The target, a BON domain-containing protein from Pirellulaceae: MNRNLQSIEFRVKSSLTRVGCVDLIVTDFGDGDVEIAGHVDSYNDRVLAITVTRALPGVRRITDSMRH

The starting antibody Fv: VH: EVQLVESGPALVKPTQTLTLTCSFSGFSLSTDPVQISWIRQPPGKALEWLALIIANKDNDYITYSSSLKTRLTISKDTSKSQVVLTMTNMDPVDTATYYCAREITDSTDGSNAFDLWGRGTLVTVSS VL: QPVLTQPPSASGTPGQRVTISCSGSSSDVDDMGISWYQQVPGTAPKLLIYGNDERPSGVPDRFSGSKSATSASLAISGLQSEDEADYYCAARFYLDDLFVVFGGGTKLTVL

The two are predicted to dock like this:
């Protein structure tokens, strides 16, 4: 088993980029607590960012600090 | 009052294409985050998720059950407040009650749930 | 593809407490946000619990949810005859795309 796993921040940022949610800032506070900040172009992009992030392994809670 | 209502044919012959419509009222695609899924339930069996649309003015996010993805198409019609599911090549095993449901995301912790369901529409596939 | 496993049936007598479990196939459920639904025969499902333990407005507080590292549970205290229904857990996953998995359902009988 490879124990050099990428950070939650990197995995969340990568996944958000794949679904078109670019230029967001992801902060890992530990214990599955993740903050998403930065600008989004629409409310539905905000929803998509939250939805994808929450569904990733290791994420338990999201603080939404995005701006429209 | 916020409502979802499914409509479509009650009877479909094998190999035909099913088109189901979810009509909704009491909320706006332009101002509220809208996540709509289709879920089916064969008589006496478990719920099975089929498809999701997260509506966006520019780009909708759409995803399908992996086992059924080649047979499913989901789309929206904003002007009619409708979401449409198309399922090709129907078979008797596809006989089920089909539901549309709204999913919401809790802004506090990012959790998701289907907080609003339509009544369901029974589709029977029989030769 | 992840699977959520529930016991196919559960039973209790009025006034008792009943629990229904929901466990992941070969994965840890510790970080999932589990939701629970009640389906009275002949009707659409109704949301009971979201986020593992949060109860929407209008759901009696005798319904509660909890989660451990290996499973999620729905508890019904003060069991009533009207609680006789099918109960489903569900979770949203993201691997290559978002998808939702329902558990197989639990038929609760009130004796």
């Amino acid at each position: 088993m490879n124990r050099n796993l990428q950070s939650i921040e990197f995995r969340v940022k990568s996944s958000l980029t794949r679904v078109g949610c670019v230029d967001l800032i992801v902060t890992d506070f530990g214990d599955g607590d993740v903050e998403i900040a930065g600008h989004v172009d629409s409310y539905n992009d905000r929803v998509l960012a939250i939805t994808v992030t929450r569904a990733l392994p290791g994420v338990r809670r999201i603080t939404d600090s995005m701006r429209h | 009052e916020v409502q979802l209502v499914e409509s479509g044919p009650a009877l479909v012959k094998p190999t035909q294409t099913l088109t189901l419509t979810c009509s909704f009222s009491g909320f706006s695609l332009s101002t509220d985050p809208v996540q709509i899924s289709w879920i089916r339930q064969p008589p006496g069996k478990a719920l099975e998720w089929l498809a999701l649309i997260i509506a966006n003015k520019d780009n909708d996010y759409i995803t399908y059950s992996s086992s059924l993805k080649t047979r499913l198409t989901i789309s929206k019609d904003t002007s009619k407040s409708q979401v449409v599911l198309t399922m090709t090549n129907m078979d008797p095993v596809d006989t089920a009650t089909y539901y549309c449901a709204r999913e919401i995301t809790d802004s506090t912790d990012g959790s998701n749930a289907f907080d609003l369901w339509g009544r369901g529409t029974l589709v029977t596939v029989s030769s | 593809q992840p699977v959520l496993t529930q016991p196919p049936s559960a039973s209790g007598t009025p006034g008792q407490r009943v629990t229904i479990s929901c466990s992941g196939s070969s994965s840890d459920v510790d970080d999932m946000g589990i939701s629970w639904y009640q389906q009275v025969p002949g009707t659409a499902p109704k949301l009971l619990i979201y986020g593992n333990d949060e109860r929407p407005s209008g759901v009696p507080d005798r319904f509660s949810g909890s989660k451990s590292a290996t499973s999620a549970s729905l508890a019904i205290s003060g069991l009533q005859s009207e609680d006789e229904a099918d109960y489903y857990c569900a979770a949203r996953f993201y691997l290559d795309d978002l998808f939702v998995v329902f558990g197989g359902g639990t038929k609760l009988t009130v004796l």

The site in question was mostly helical. Its nonpolar side chains included Val19, Val47, Leu48, Ile50, Val52 and Ala55, followed by Leu56 and Pro57 in a loop. Among them lay polar Asn44 and Thr51, acidic Asp45, and basic Arg18, Arg54 and Arg60. Binder residues always carry VH or VL here, and the rest are the target's. Numbering runs sequentially along each chain, without an antibody scheme.

All the structures and binding outcomes below came from a prediction model, and none was measured. Each mutant was compared with the parent, meaning the best design up to that point.

VH D32T was predicted to bind more weakly than the starting Fv. The swap replaced a CDR-H1 carboxylate with a small, neutral hydroxyl side chain. Neither design could be placed reliably on the target, so there were no contacts to explain the difference.

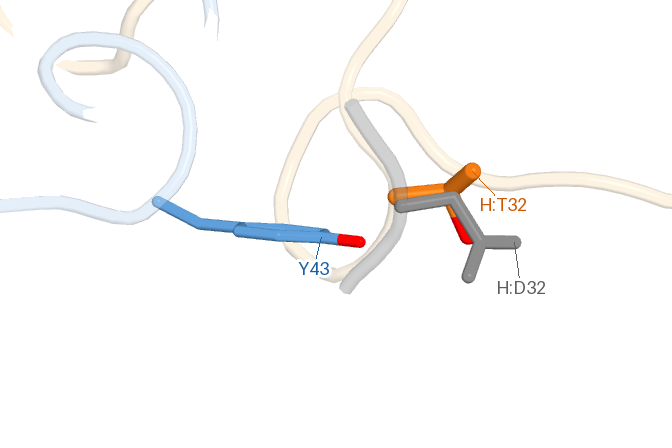
VH D32T beside target Tyr43, with the old side chain gray, the new one orange and target residues blue. The close-ups each come from a single predicted structure, whose polar contacts are dashed; the description keeps to bonds found in a majority of the models.

VH D32L + VH Q35K also decreased predicted affinity. Together the swaps made CDR-H1 more positive, trading an acid for a hydrophobe and an amide for a lysine. The Fv still had no well-defined position, and neither swap could be singled out.

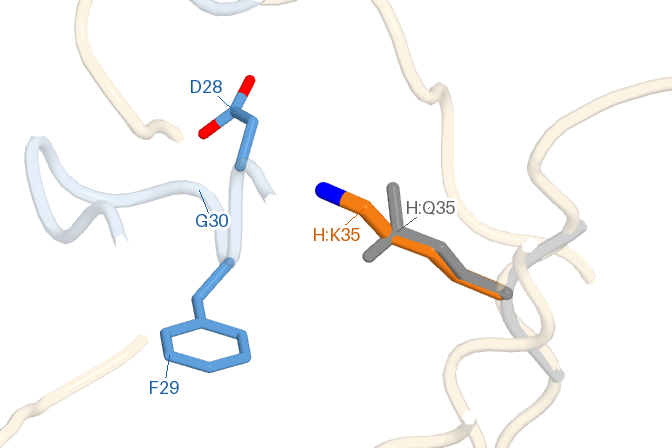
VH Q35K with target Asp28, Phe29 and Gly30, the parent overlaid on the mutant's pose.

VH G110N + VL L98R was computed to be unfavorable. It gave a flexible CDR-H3 position a side chain and put a positive charge in place of a CDR-L3 leucine. With the binding mode still uncertain, the cause stayed unknown and the starting Fv remained the parent.

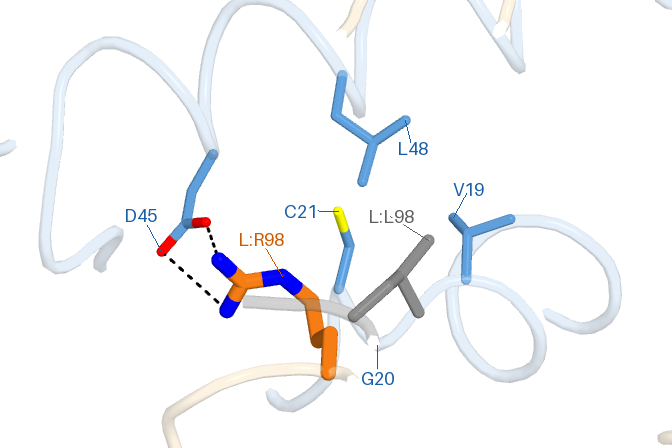
VL L98R with target Val19, Gly20, Cys21, Asp45 and Leu48, the parent overlaid on the mutant's pose.

VH V34N + VL R92T was predicted to bind far more tightly and became the parent. The Fv now settled into a definite position. In CDR-H1, the backbone of VH Asn34 hydrogen-bonded to Asn44, while VL Thr92 in CDR-L3 lightly brushed Thr51 and Ala55. Those contacts were modest for so large a gain. Removing a long, positive side chain may have let CDR-L3 approach an arginine-rich site, but the swaps were never tested separately.

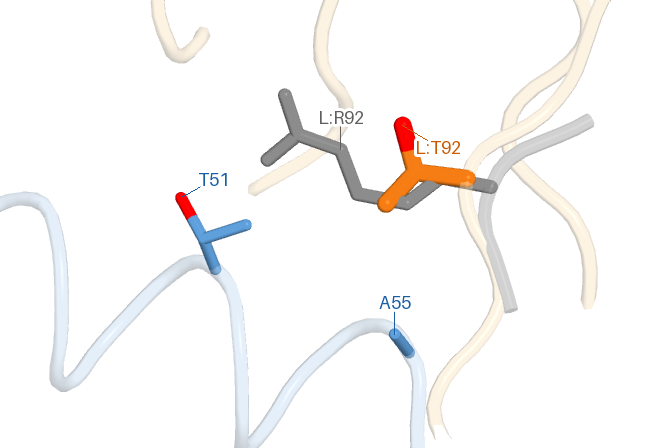
VL R92T next to target Thr51 and Ala55.

With VH D32N, predicted binding was essentially unchanged, and the swap was not kept. VH Asp32 had only grazed Tyr43, and the asparagine grazed Tyr43 and Asn44. The charge apparently mattered little at this edge of the interface.

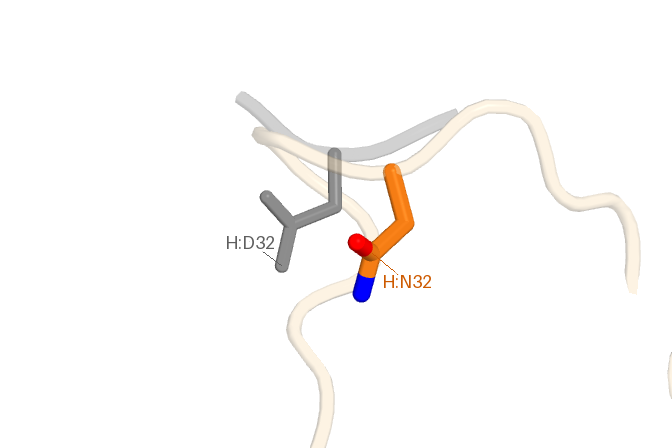
VH D32N, with no target residue near enough to draw.

VL G33D increased predicted affinity and was carried forward. The CDR-L1 glycine had hardly reached Arg54, whereas the aspartate rested against it. An acid beside an arginine plausibly helped, though no salt bridge appeared between them. Elsewhere, VL Tyr94 gained a backbone-to-backbone hydrogen bond with Ala55 and the VH Asp109 backbone lost its bond to Arg54, so some of the benefit may have come from the loops reseating.

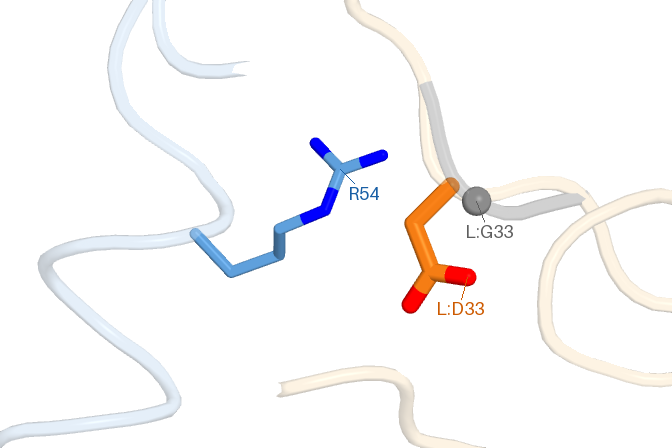
VL G33D alongside target Arg54.

For VH N56D + VL L98I, predicted binding was sharply reduced. VH Asn56 in CDR-H2 had hydrogen-bonded to Asp45. The aspartate instead bonded to Ser42 and lay against Asn44, with its negative charge close to that of Asp45. VL Ile98 kept the leucine's packing with Thr51 and Val52. Although new contacts formed with Val47 and Asp64, VH Tyr61 came off Val19 and VL Tyr94 lost its hold on Ala55. Repulsion between the acids was a reasonable suspect, but isoleucine's different branching could also have disturbed CDR-L3.

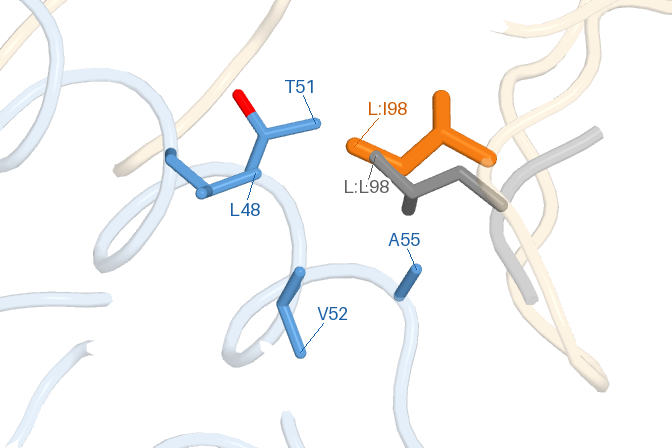
VL L98I among target Leu48, Thr51, Val52 and Ala55.

VL L98P was predicted to bind much more weakly. The leucine had sat against Thr51 and Val52, and with proline the whole Fv no longer had a dependable placement. Proline has less reach, restricts the backbone and lacks an amide hydrogen, so it probably compromised the shape of CDR-L3 as well as its packing.

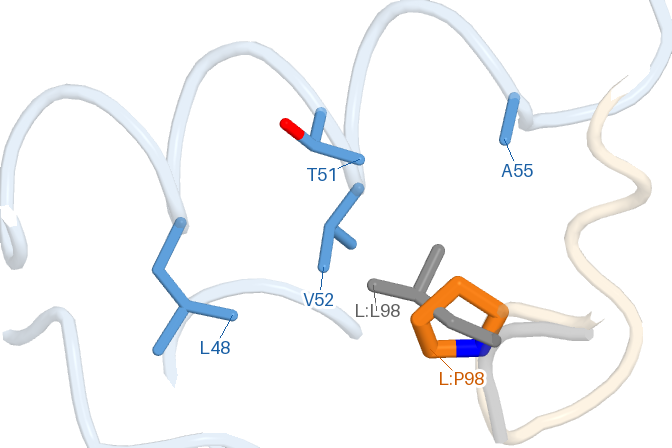
VL L98P overlaid on the parent's pose, with target Leu48, Thr51, Val52 and Ala55.

Predicted affinity decreased with VH G110R + VL T92V. VH Gly110 had skimmed Ile50, Arg54 and Ile62, and the arginine bonded to Arg54 through its backbone. VL Val92 stayed near Ala55 but no longer brushed Thr51. Packing was gained by VH Ile54 on Val47 and VH Asn112 on Thr51, but CDR-L1 gave up the salt bridge from VL Asp30 to Arg60 and the hydrogen bonds from VL Asp31 to Arg54 and Gly58. Those losses may have outweighed the gains, whichever swap caused them.

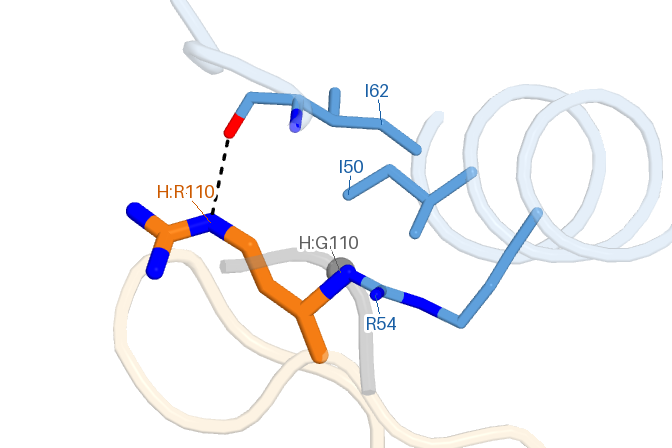
VH G110R near target Ile50, Arg54 and Ile62.

VH T108V + VL D33N was computed to be strongly unfavorable. The contacts did not explain it: VH residue 108 still just reached Ile62, and VL residue 33 still leaned on Arg54. Both swaps roughly preserved shape, one removing a hydroxyl and the other a charge. Weaker attraction to Arg54 would fit, but the VH swap could not be ruled out.

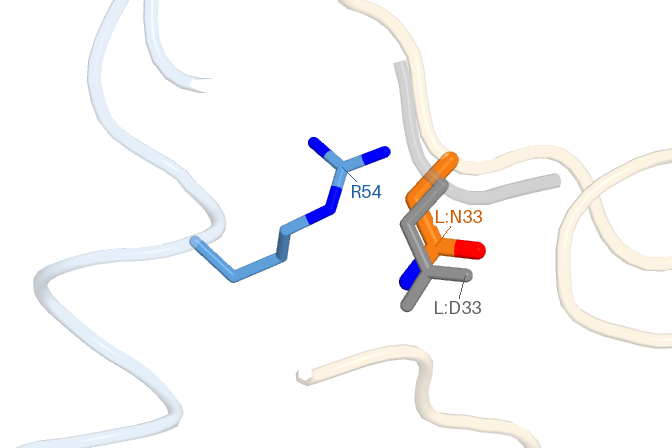
VL D33N beside target Arg54.

VH K57N left predicted affinity about where it was, and the parent was retained. Neither lysine nor asparagine made a lasting target contact from this CDR-H2 position, which probably explained the indifference.

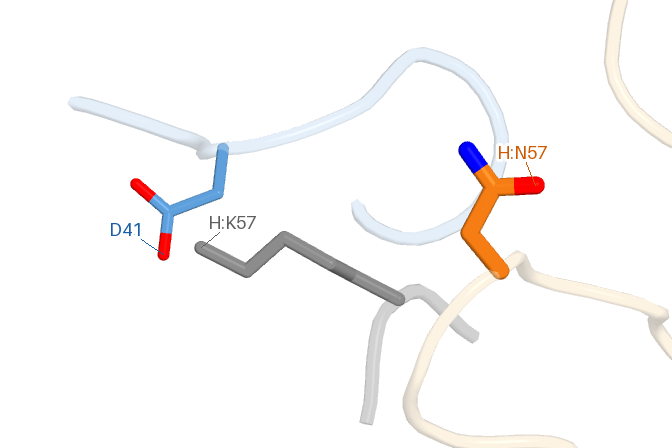
VH K57N with target Asp41.

VL D31N caused a large decrease in predicted affinity. VL Asp31 had packed against Pro57 and Gly58 and hydrogen-bonded to the Gly58 backbone. The asparagine kept the bond from its own backbone to Arg54, but traded the other contacts for a bond to the Leu56 backbone. VL Asp33 also slipped off Arg54, and VL Tyr94 lost its backbone bond with Ala55. Unlike a carboxylate, an amide can donate hydrogen bonds, so it may have taken a new partner and pulled the VL loops out of place.

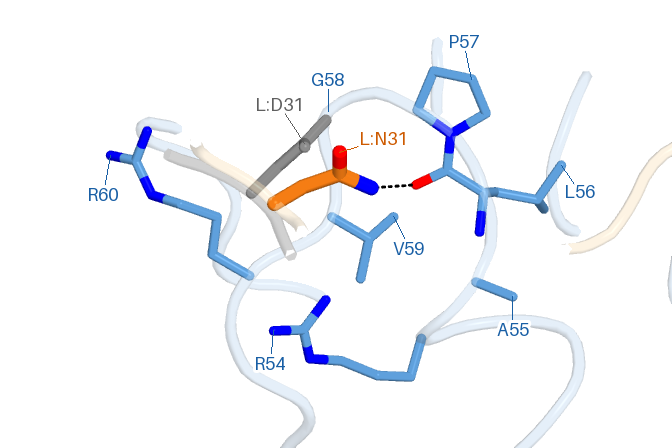
VL D31N against the target stretch from Arg54 to Arg60.

The mutant VH N34I + VL D33F was predicted to bind far more weakly. VH Asn34 had only slight contact with Asn44 in this parent, as did the isoleucine, and VL Phe33 lay on Arg54 like the aspartate. New polar contacts formed with Arg60 and Arg18, but VH Thr105 left Ile50, and the hydrogen bonds from the VL Met32 backbone to Arg54 and from VL Tyr94 to Arg18 broke. The bulkier, nonpolar side chains may have displaced their neighbors, though their separate effects were unknown.

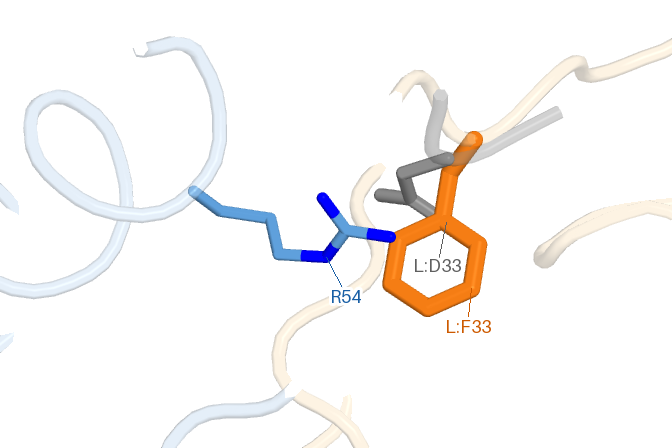
VL D33F next to target Arg54.

With VH I54F, predicted binding was improved, and this mutant became the parent. The CDR-H2 isoleucine had contacted Asn44 and Leu48, whereas phenylalanine covered Val47 and Leu48. A broad aromatic ring likely suited that nonpolar stretch of helix better. VH Thr105 shifted from Ile50 to Val47, VL Leu95 gained packing with Pro57, and the VL Asp96 backbone picked up a hydrogen bond to Arg18.

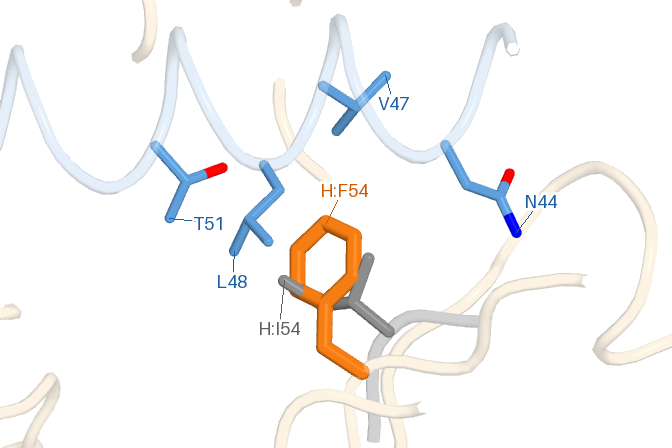
VH I54F among target Asn44, Val47, Leu48 and Thr51.

VH S111Y greatly reduced predicted binding. The CDR-H3 serine had made no persistent contact, while the tyrosine pressed against Arg54, which also formed a salt bridge with VL Asp33. However, the VL Asp31 backbone lost Arg54, VL Asp30 lost its salt bridge with Arg60, and VH Thr105 came away from Val47. The ring seemed to crowd an arginine that CDR-L1 was already holding.

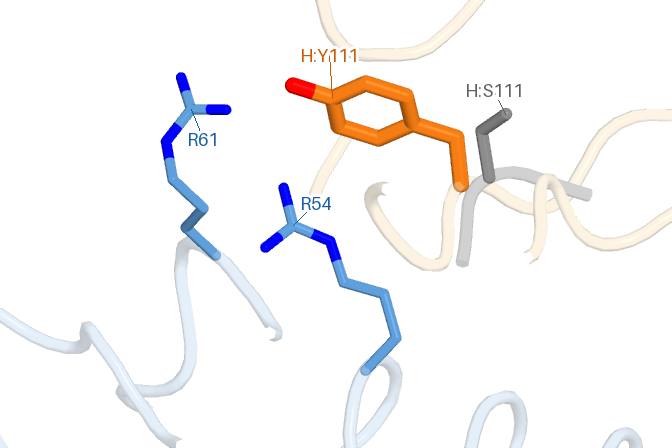
VH S111Y near target Arg54 and Arg61.

VH I104S was computed to be unfavorable. Neither side chain steadily touched the target, so the effect was presumably indirect, perhaps through lost hydrophobic support for CDR-H3. The VL Met32 backbone lost its bond to Arg54. The charge pairing actually looked better: VL Asp31 and VL Asp33 gained salt bridges with Arg60 and Arg54, respectively, and framework VL Lys67 was no longer close to Arg54. That was evidently not enough to compensate.

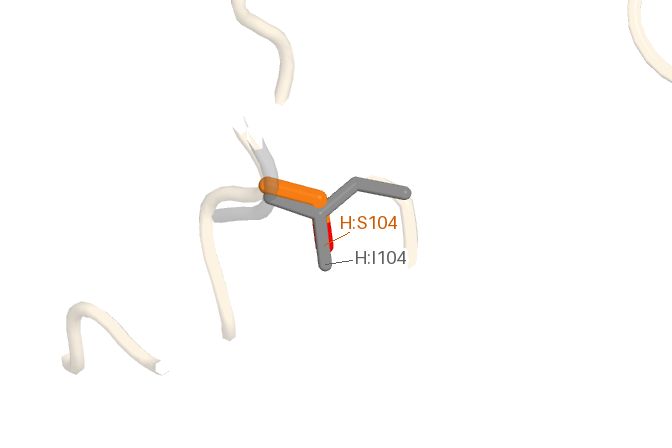
VH I104S, with no target residue close enough to show.

VL D31A was predicted to bind about as tightly as the parent and was not adopted. Alanine kept the backbone bond to Arg54 and the packing with Arg60, but lost the contacts with Gly58. VL Asp28 formed a salt bridge with Arg60, possibly making up the difference. The acid at VL position 31 therefore looked dispensable. This suggested that asparagine's earlier penalty came from its amide more than from the missing charge, although the parents differed.

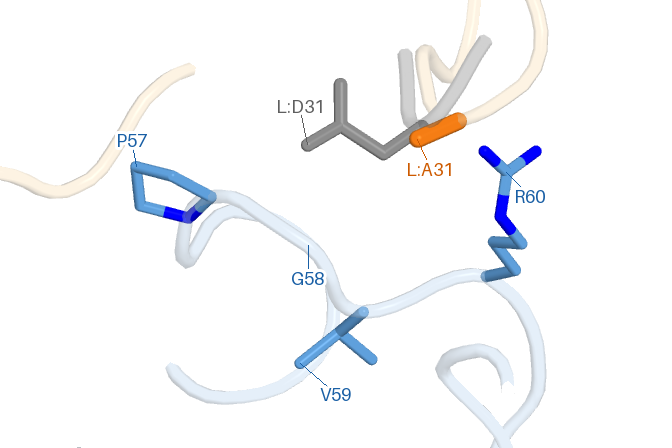
VL D31A with target Pro57, Gly58, Val59 and Arg60.

Predicted affinity fell with VL D96L. The CDR-L3 aspartate had held Arg18 through both a backbone hydrogen bond and a salt bridge, and leucine kept only the backbone bond. With no other contact changing, the lost charge pair was the likeliest cause.

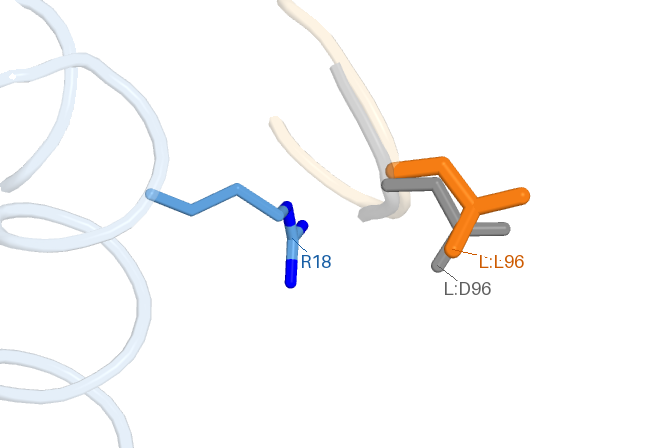
VL D96L beside target Arg18.

The best design overall was VH V34N + VH I54F + VL G33D + VL R92T, which had a confidently modelled interface and was predicted to bind far more tightly than the starting Fv.

Its sequence: VH: EVQLVESGPALVKPTQTLTLTCSFSGFSLSTDPNQISWIRQPPGKALEWLALIFANKDNDYITYSSSLKTRLTISKDTSKSQVVLTMTNMDPVDTATYYCAREITDSTDGSNAFDLWGRGTLVTVSS VL: QPVLTQPPSASGTPGQRVTISCSGSSSDVDDMDISWYQQVPGTAPKLLIYGNDERPSGVPDRFSGSKSATSASLAISGLQSEDEADYYCAATFYLDDLFVVFGGGTKLTVL

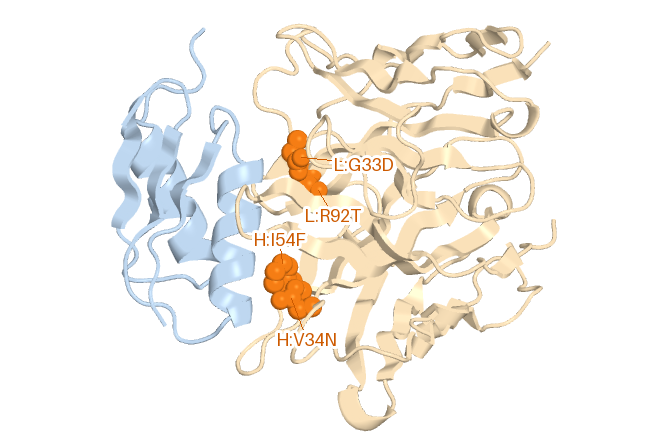
The whole final complex, with the target pale blue, the binder pale orange and side chains that differ from the start as orange spheres.

Taken together, the predictions favored hydrophobic and aromatic side chains over the target's helical surface. VH Phe54 covered Val47 and Leu48, VH Tyr61 met Val19 and Leu48, and VL Leu98 lay on Thr51 and Val52. VL Tyr94 spanned Ser15, Val19, Val52, Ala55 and Leu56 while hydrogen-bonding to Arg18, and VL Leu95 reached Pro57. Small, neutral polar groups served the nearby polar residues, with VH Asn56 bonding to Asp45, VH Thr105 to Thr51 and the VH Ala55 backbone to Asn44. VH Asn34 and VL Thr92 were favored as a pair.

Around the arginines, the predictions favored acids and well-placed backbone. VL Asp96 paired with Arg18 and VL Asp30 with Arg60. Arg54 was held by the backbones of VL Asp31 and VL Met32, with aspartate preferred over glycine at VL position 33.

Single swaps argued against proline at VL 98, asparagine at VL 31, leucine at VL 96, a bulky ring at VH 111 and serine in place of VH Ile104. Combined swaps also cast doubt on an acid facing Asp45 and on removing the charge of VL Asp33. Extra salt bridges did not guarantee better predicted binding, and every mutant that broke a CDR-L1 backbone bond to Arg54 was computed to be unfavorable.